# Editing a nanobody against a YbaB/EbfC family protein

Our starting design is a 125-residue nanobody set against a YbaB/EbfC DNA-binding family protein from Micromonospora. Its CDR1 and CDR2 loops rest on the target's strands, while CDR3 reaches from those strands to a helical surface.

Target sequence: MATVEVTVRSPDGLVEVVVTAGGRITDVRFLGPLHARNPRDVAGSVQSAVTAAADAAQWAREKLHNETFAAYRPLAGA

Starting nanobody: EVQLLESGGGLVQPGGSLRLSCAASGRTLNIWYMGWFRQAPGKGREFVATIEWLDGSPYYGDSVKGRFTISRDNSKNTAYLQMNSLRAEDTAVYYCAAVLVRTSRIRDAEWYQYWGQGTQVTVSS

A model of the two together, with the target as the first chain:
């Protein structure tokens, strides 16, 4: 449950971050050449992706919580 | 934030074809999956198809496999659902859906973040 992984991208599509629902970052990936980019822009993309990853982890926890909640209150059977 | 604008629904005879479109706006570079669910009266939302945005890998529900084809045009931020060999049981409201997070739960409506308004598809018998 806390180990379920999700992946997000920075708004510019450059950086991917893999995070667990528990909030642990397990990977950071770059989707394009970095040497041709302004280092401040790359840093901004990483920061944006890390922020988005924290939000995604919380979102994933909410969805996993709802799955548990649905198990206690079945609507029509799965 | 992503907004989805659907089009292409309508009335068609059994055996006919329709093409649904779903145009995305907003943070479209962050889309991981975009696809369709459908809901017939009195039923829950059924997974139809989804496509992984970057590589174009399609995924289909069992009831539509071989008859429906999902594709996308990244330059227009638009996904397409080509529906062939339509049957009466395909009658439903079709909802476009998108998620900005990679997840293994691509067939579960609860794991999609953004939804279109729905487009009615009616296959008259």
């Amino acid at each position: 449950m806390a180990t379920v992984e999700v992946t997000v991208r920075s708004p510019d599509g450059l950086v991917e971050v893999v995070v667990t629902a528990g909030g642990r970052i397990t990977d950071v990936r770059f989707l394009g050449p970095l040497h041709a980019r302004n280092p401040r822009d790359v840093a901004g993309s990483v920061q944006s992706a890390v922020t988005a990853a924290a939000d995604a982890a919380q979102w994933a926890r909410e969805k996993l919580h709802n799955e548990t909640f649905a198990a206690y209150r079945p609507l029509a059977g799965a | 934030e992503v907004q989805l604008l659907e089009s292409g629904g309508g009335l068609v005879q059994p055996g006919g074809s329709l093409r649904l479109s779903c145009a995305a706006s907003g943070r479209t570079l962050n889309i991981w999956y975009m696809g369709w669910f459908r809901q017939a009266p009195g039923k829950g939302r059924e997974f139809v198809a989804t496509i992984e945005w970057l590589d174009g890998s399609p995924y289909y529900g069992d009831s539509v496999k071989g008859r429906f084809t999902i594709s996308r045009d990244n330059s227009k931020n638009t996904a397409y659902l080509q529906m062939n060999s339509l049957r009466a049981e395909d009658t439903a409201v079709y909802y476009c859906a998108a998620v900005l997070v990679r997840t293994s739960r691509i067939r579960d409506a609860e794991w999609y973040q953004y939804w279109g308004q729905g487009t009615q598809v009616t296959v008259s018998s």

We number each chain sequentially, without an antibody scheme. On the target, keep in mind the strand from Val6 to Arg9, the loop that follows it, and the helical stretch from Ala56 to Glu67. Every structure and binding outcome here is a computational estimate, and none has been measured. Each mutant is built on the running best, initially the starting design, and compared with it.

## R27L and I31E

We begin in CDR1, where Arg27 has no steady contact with the target and Ile31 only grazes the target's Arg9. With both edits, predicted affinity decreases sharply, and the mutant cannot be placed reliably. Perhaps these residues support the loop's shape, but their sparse contacts do not explain the loss.

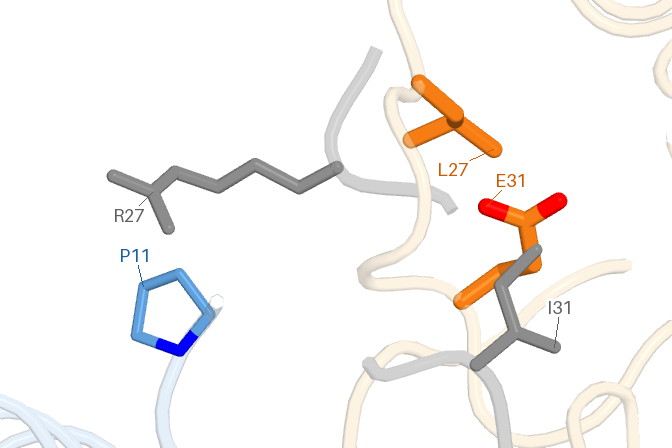
I31E and R27L near the target's Pro11, with old side chains in gray, new ones in orange and target residues in blue. Only one of the repeated predictions is pictured each time, with dashes for its possible hydrogen bonds; a bond that most other predictions lack is treated as absent in the text.

## L54I and E110K

Leu54 in CDR2 leans on the target's Arg9, and Glu110 in CDR3 makes a backbone hydrogen bond to the target's Lys63. The pair is predicted to be harmful. Yet both contacts survive, Lys110 reaches the target's Glu67, and the binder's Val101 picks up the target's Val8. The contacts offer no clear reason.

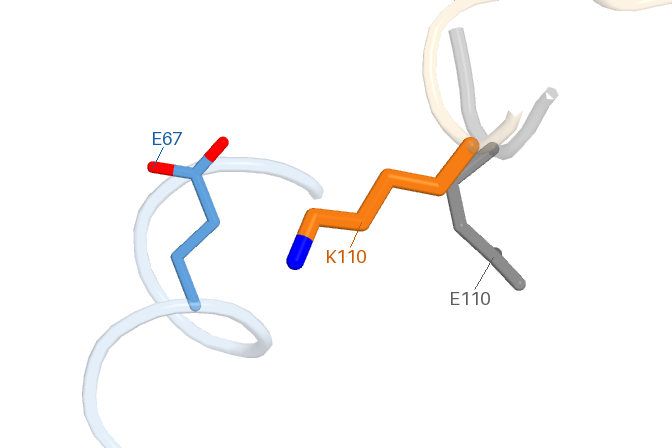
E110K beside the target's Glu67.

## V99Y and Q113F

Val99 and Gln113, both in CDR3, lie against the target's Trp59, and here both become aromatic. Predicted affinity decreases steeply, and no dependable pose emerges. Two added rings may be more than the space around that tryptophan can hold.

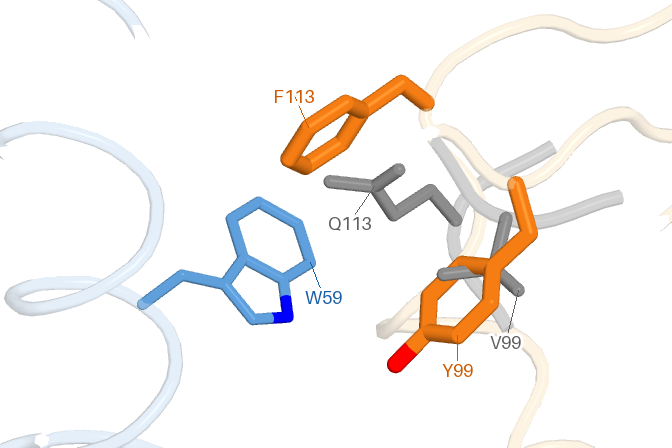
Q113F and V99Y around the target's Trp59.

## N30D and R105I

Asn30 in CDR1 hydrogen-bonds to the backbone of the target's Arg9, while Arg105 in CDR3 forms a salt bridge with the target's Glu67. This mutant is predicted to be very harmful, and its placement is uncertain. Isoleucine cannot form a salt bridge, and aspartate lacks asparagine's side-chain hydrogen-bond donor, so either edit could be responsible.

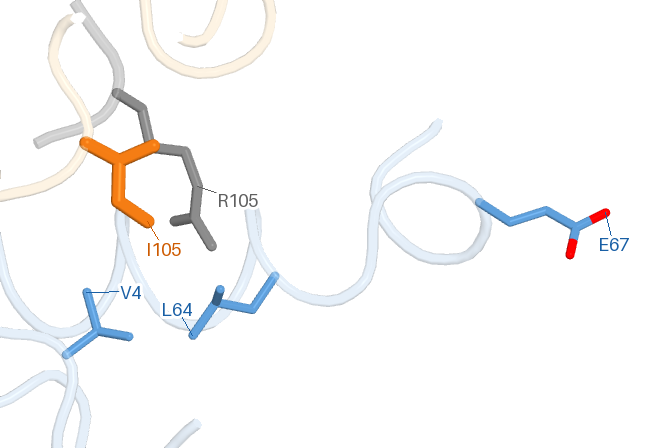
R105I with the target's Val4, Leu64 and Glu67.

## W32P

Now a single edit: Trp32 in CDR1 spreads across the target's strand residues Thr7, Arg9 and Glu16. With proline there, predicted affinity decreases greatly, leaving no trustworthy pose. The likely cost is the broad ring surface, and proline may also distort the loop.

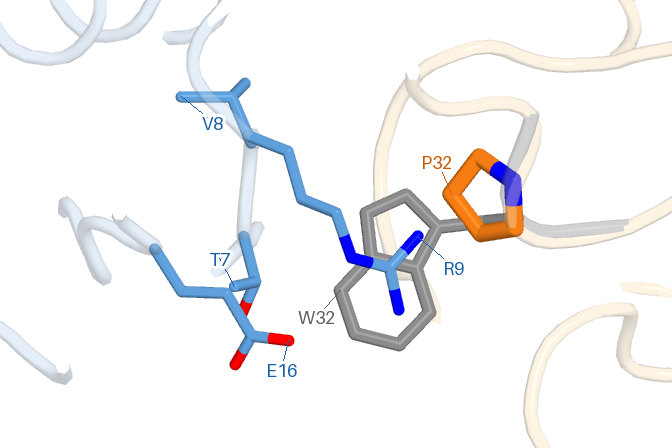
W32P laid onto the earlier design's pose, with the target's Thr7, Val8, Arg9 and Glu16.

## R102I

Arg102 in CDR3 rests against the target's Thr7, and their backbones share a hydrogen bond. Isoleucine is predicted to be very harmful, and the complex becomes uncertain. It could in principle keep that bond, which suggests that arginine's long, charged side chain matters too.

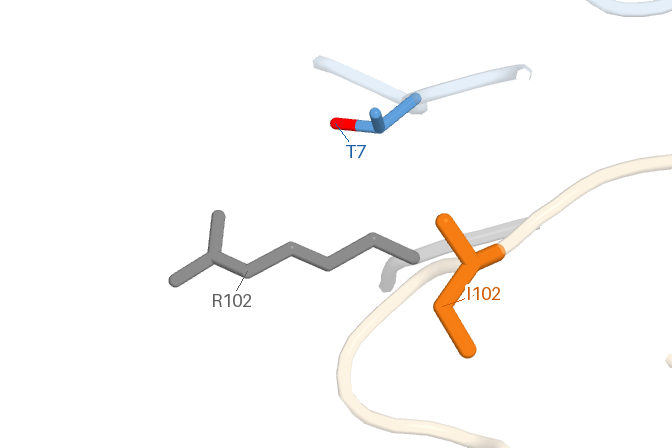
R102I next to the target's Thr7.

## W32T and R102L

Here we replace both Trp32 and Arg102, the two binder residues lying against the target's Thr7. Predicted affinity decreases, again without a reliable pose. Shorter side chains plausibly cover the strand less well, though we cannot separate the two effects. The starting design is still the running best.

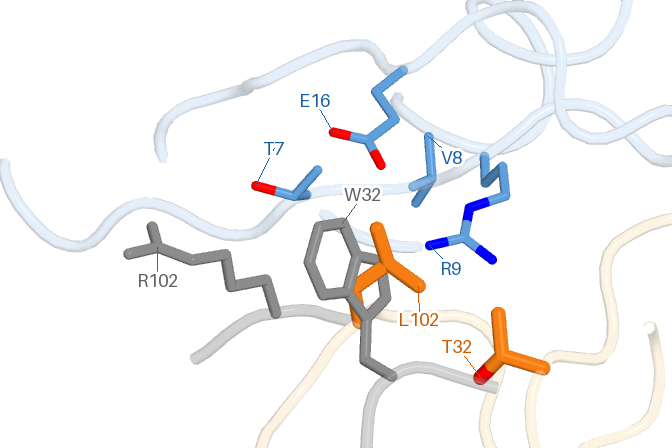
R102L and W32T with the target's Thr7, Val8, Arg9 and Glu16.

## N30W and Y112T

Asn30, remember, bonds to the backbone of the target's Arg9, whereas Tyr112 in CDR3 has no lasting target contact. Predicted affinity increases, and both edits enter the running best.

Trp30 trades the hydrogen bond for contact with the target's Arg9, Ser10, Pro11, Ser48 and Ala52, and the neighboring Leu29 settles against that proline. Thr112 stays out of the interface. The broad new ring is the likelier contributor, although this mutant does not isolate it.

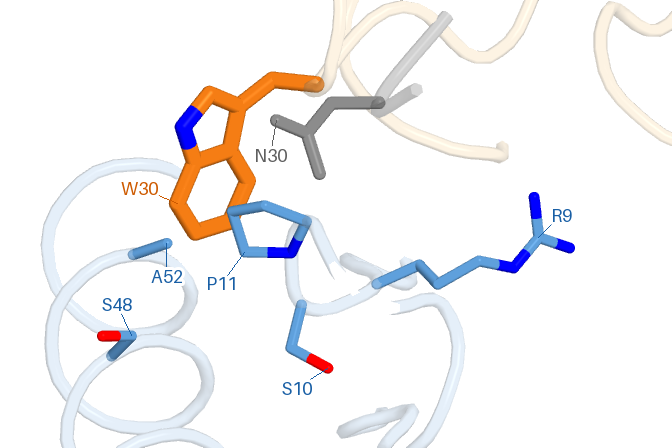
N30W among the target's Arg9, Ser10, Pro11, Ser48 and Ala52.

## D108L and E110S

In CDR3, Asp108 sits near the target's Glu67, a like charge, and Glu110 lies by the target's Lys63. Removing both acids is predicted to be very harmful, and no convincing pose remains. Any relief of repulsion seems to be outweighed, perhaps because one of these residues helps organize CDR3.

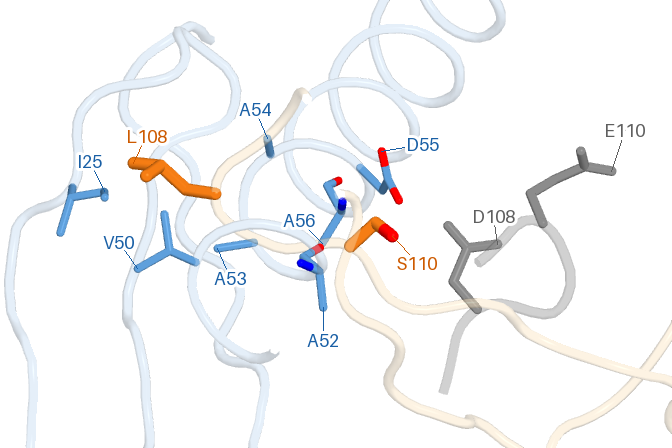
D108L and E110S laid onto the earlier design's pose, with target residues including Ile25, Val50 and Ala52 through Ala56.

## V101N and T103V

Val101 in CDR3 presses on the target's Val6, which the binder's Thr103 only brushes. Predicted affinity decreases with this pair. Asn101 meets the target's Val6 and Val8, and Val103 meets its Trp59, but the binder's Arg105 loses its salt bridge. That loss, or a polar amide among nonpolar neighbors, could explain the decline.

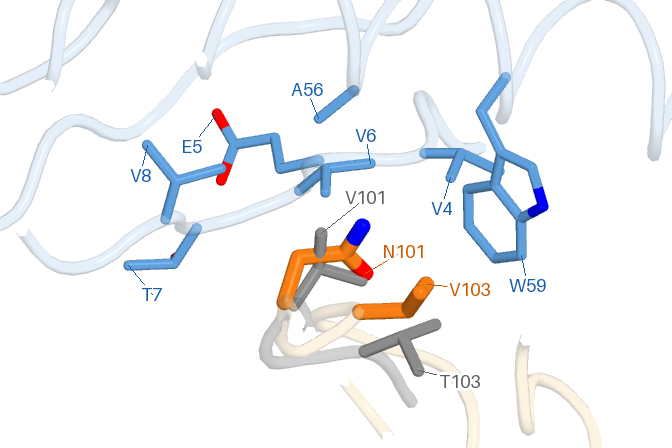
V101N and T103V with the target's Val4 through Val8, Ala56 and Trp59.

## V101F

We stay with Val101, still against the target's Val6, and change it alone. Phenylalanine is predicted to be helpful and joins the running best. Its ring keeps that contact and also reaches the target's Ala56 and Trp59. Here we can credit one edit, which probably works by filling a hydrophobic space between strand and helix.

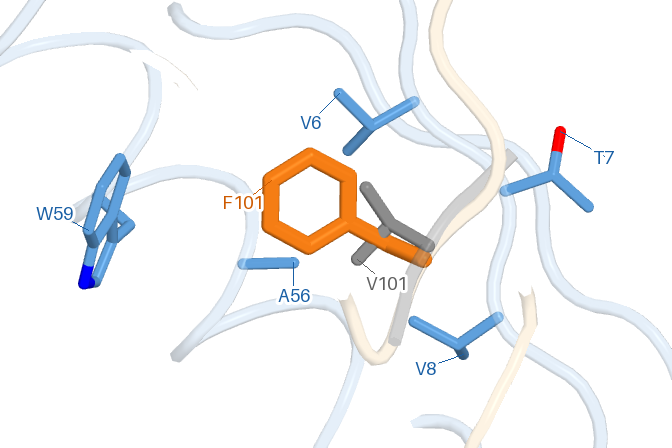
V101F with the target's Val6, Thr7, Val8, Ala56 and Trp59.

## L100I and F101L

Leu100 in CDR3 skims the target's Val8, beside Phe101 with its strand and helix contacts. Predicted affinity decreases markedly, and the mutant has no well-defined placement. Leucine may fill the ring's space poorly, or isoleucine's branching near the backbone may disturb the loop.

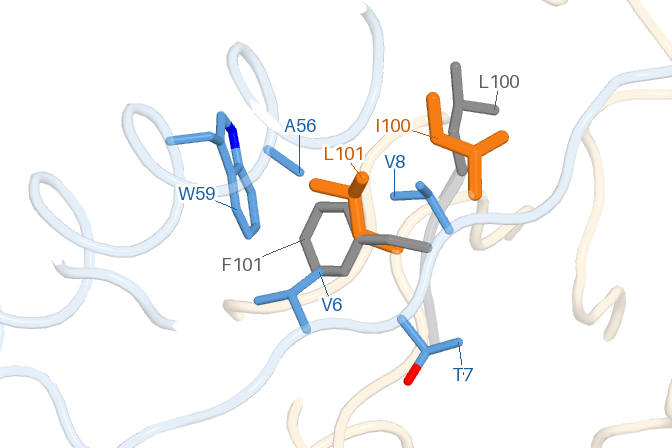
F101L and L100I with the target's Val6 through Val8, Ala56 and Trp59.

## W30N and R105G

This mutant returns Trp30, which covers the target's surface around Pro11 and Ala52, to asparagine, and replaces Arg105, the partner of the target's Glu67. Together the edits are predicted to be very harmful.

The pose shifts. Asn30 recovers its hydrogen bond and touches the target's Pro11, while Gly105 merely grazes the target's Thr3. Losing the ring, the salt bridge or both probably outweighs the new polar contacts that appear elsewhere.

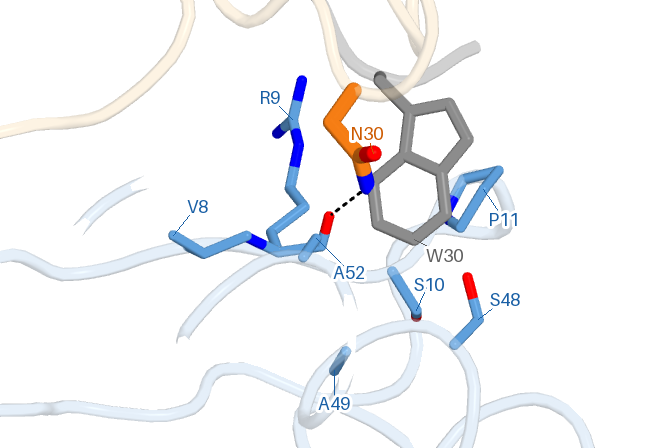
W30N with the target's Val8 through Pro11, Ser48, Ala49 and Ala52.

## W32L

In the running best, Trp32 covers the target's Thr7, Val8 and Arg9. With leucine, predicted affinity decreases sharply. Of those contacts only Arg9 remains, and new salt bridges from the binder's Glu52 and Arg102 to the target's Arg9 and Glu16 do not compensate. Taken with proline and threonine, this suggests that the position needs a wide, flat side chain.

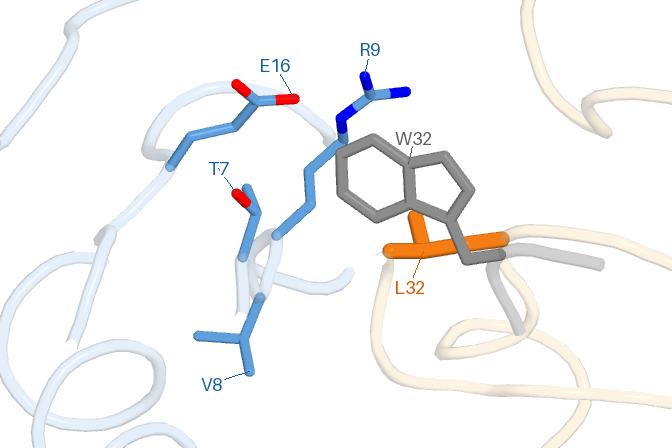
W32L against the target's Thr7, Val8, Arg9 and Glu16.

## F101I and R102P

Phe101 spans the target's strand and helix, and Arg102 pairs with the backbone of the target's Thr7. The combination is predicted to be very harmful, with no credible pose. Proline has no backbone amide hydrogen and may break the pairing, while isoleucine lacks the ring's reach.

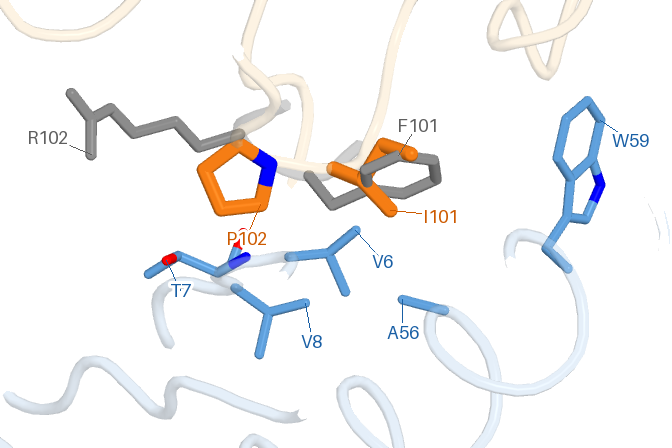
R102P and F101I laid onto the earlier design's pose, with the target's Val6 through Val8, Ala56 and Trp59.

## R105Y and E110W

Arg105 holds its salt bridge to the target's Glu67, and Glu110 now only brushes the target's Trp59 and Lys63. When both become aromatic, predicted affinity decreases.

Trp110 makes a backbone hydrogen bond to that lysine and lies along the target's Lys63, Asn66 and Glu67. However, Tyr105 scarcely reaches the target, and the binder's Trp111 loses its hydrogen bond to Glu67. The added surface apparently cannot replace the polar bonds to this glutamate.

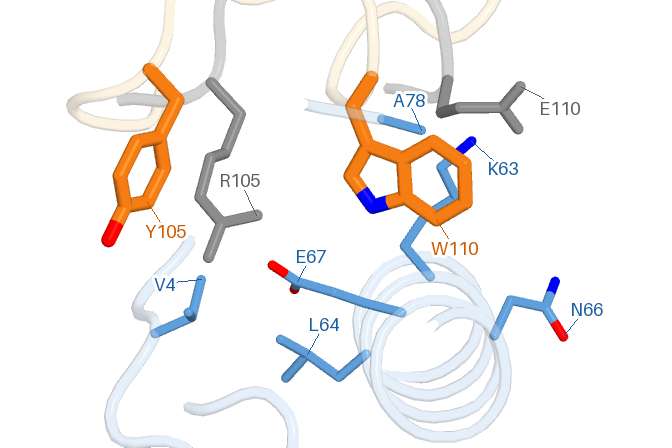
E110W and R105Y with target residues including Val4, Lys63, Asn66 and Glu67.

## L100F and W111Y

Leu100 lightly touches the target's Val8, while Trp111 in CDR3 nestles against the target's Ala60, Lys63 and Leu64 and bonds to its Glu67. Predicted affinity decreases greatly.

Phe100 gains no contact, the pose shifts, Tyr111 lands on the target's Leu75, and the binder's Arg105 loses its salt bridge. Tryptophan probably anchors CDR3 on the helix, though the bulkier Phe100 could also unsettle the loop.

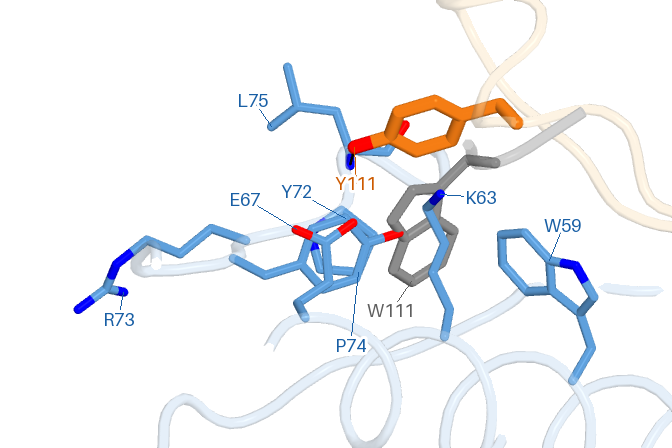
W111Y with target residues including Trp59, Lys63, Glu67 and Leu75.

## L29V and L54G

Two leucines shrink here: Leu29 in CDR1, against the target's Pro11, and Leu54 in CDR2, against its Arg9. The pair is predicted to be helpful, and we carry both edits forward.

Each new residue only grazes the old partner. The binder's Trp30 gains the target's Gly13 and leaves its Ser10, Ser48 and Ala52. Smaller neighbors may let the ring settle more comfortably, but the contacts alone do not explain the gain.

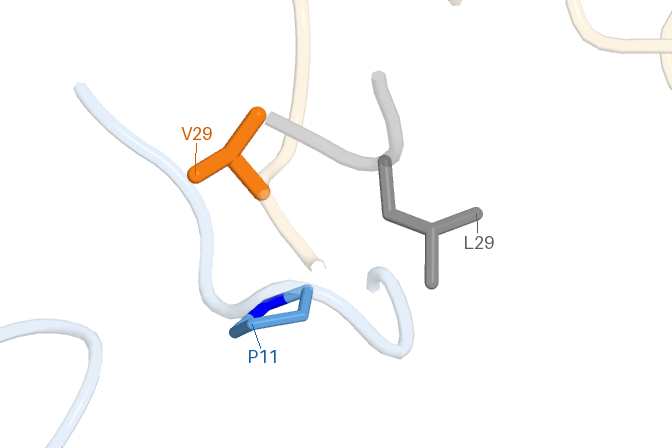
L29V beside the target's Pro11.

## G54Y and R102T

Gly54 hardly reaches the target's Arg9, and Arg102 still both bonds to and leans on the target's Thr7. With these edits, predicted affinity decreases steeply, so the running best stands.

Tyr54 takes over the contact with the target's Gly13 from the binder's Trp30. Thr102 keeps the backbone bond but loses the packing. Displacing the tryptophan, uncovering the strand or both could account for the drop.

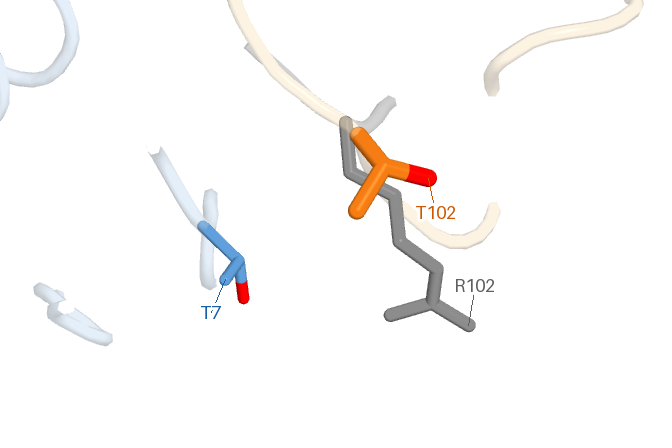
R102T beside the target's Thr7.

## The design with L29V, N30W, L54G, V101F and Y112T

The overall best carries these five edits. Its predicted affinity is far higher than that of the starting design, and its interface is modelled with confidence.

Final nanobody: EVQLLESGGGLVQPGGSLRLSCAASGRTVWIWYMGWFRQAPGKGREFVATIEWGDGSPYYGDSVKGRFTISRDNSKNTAYLQMNSLRAEDTAVYYCAAVLFRTSRIRDAEWTQYWGQGTQVTVSS

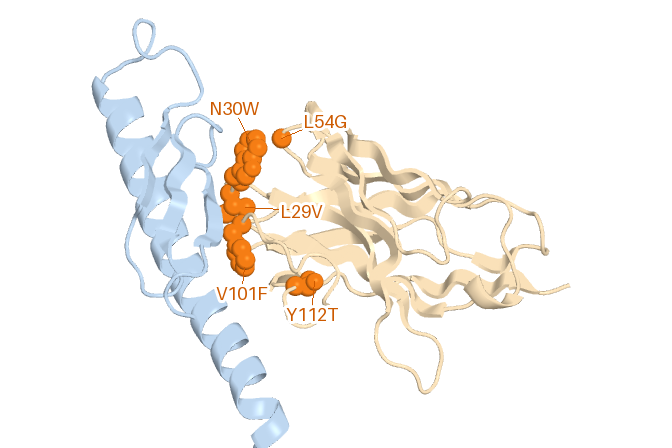
The whole final complex, with the target in pale blue, the binder in pale orange and side chains that differ from the start as orange spheres.

## What this target wants from a binder

The predictions favor aromatic rings at particular binder positions: Trp30 by the target's Arg9 and Gly13, Trp32 across its strands, Phe101 between its Val6, Ala56 and Trp59, and Trp111 along its helix. The evidence is cleanest for positions 32 and 101, where single edits isolate the effect.

They also favor keeping two binder arginines, Arg102 along the target's Thr7 and Arg105 paired with its Glu67, although Arg105 is only ever changed with another residue. Smaller side chains at binder positions 29 and 54 are favored as a pair.

The predictions discourage shrinking the main rings, putting proline against the target's strand, crowding its Trp59 with aromatics at both binder positions 99 and 113, and removing the binder's Asp108 and Glu110 together. Extra contacts at the edges are not expected to make up for losing an aromatic anchor or the polar bonds to the target's Glu67.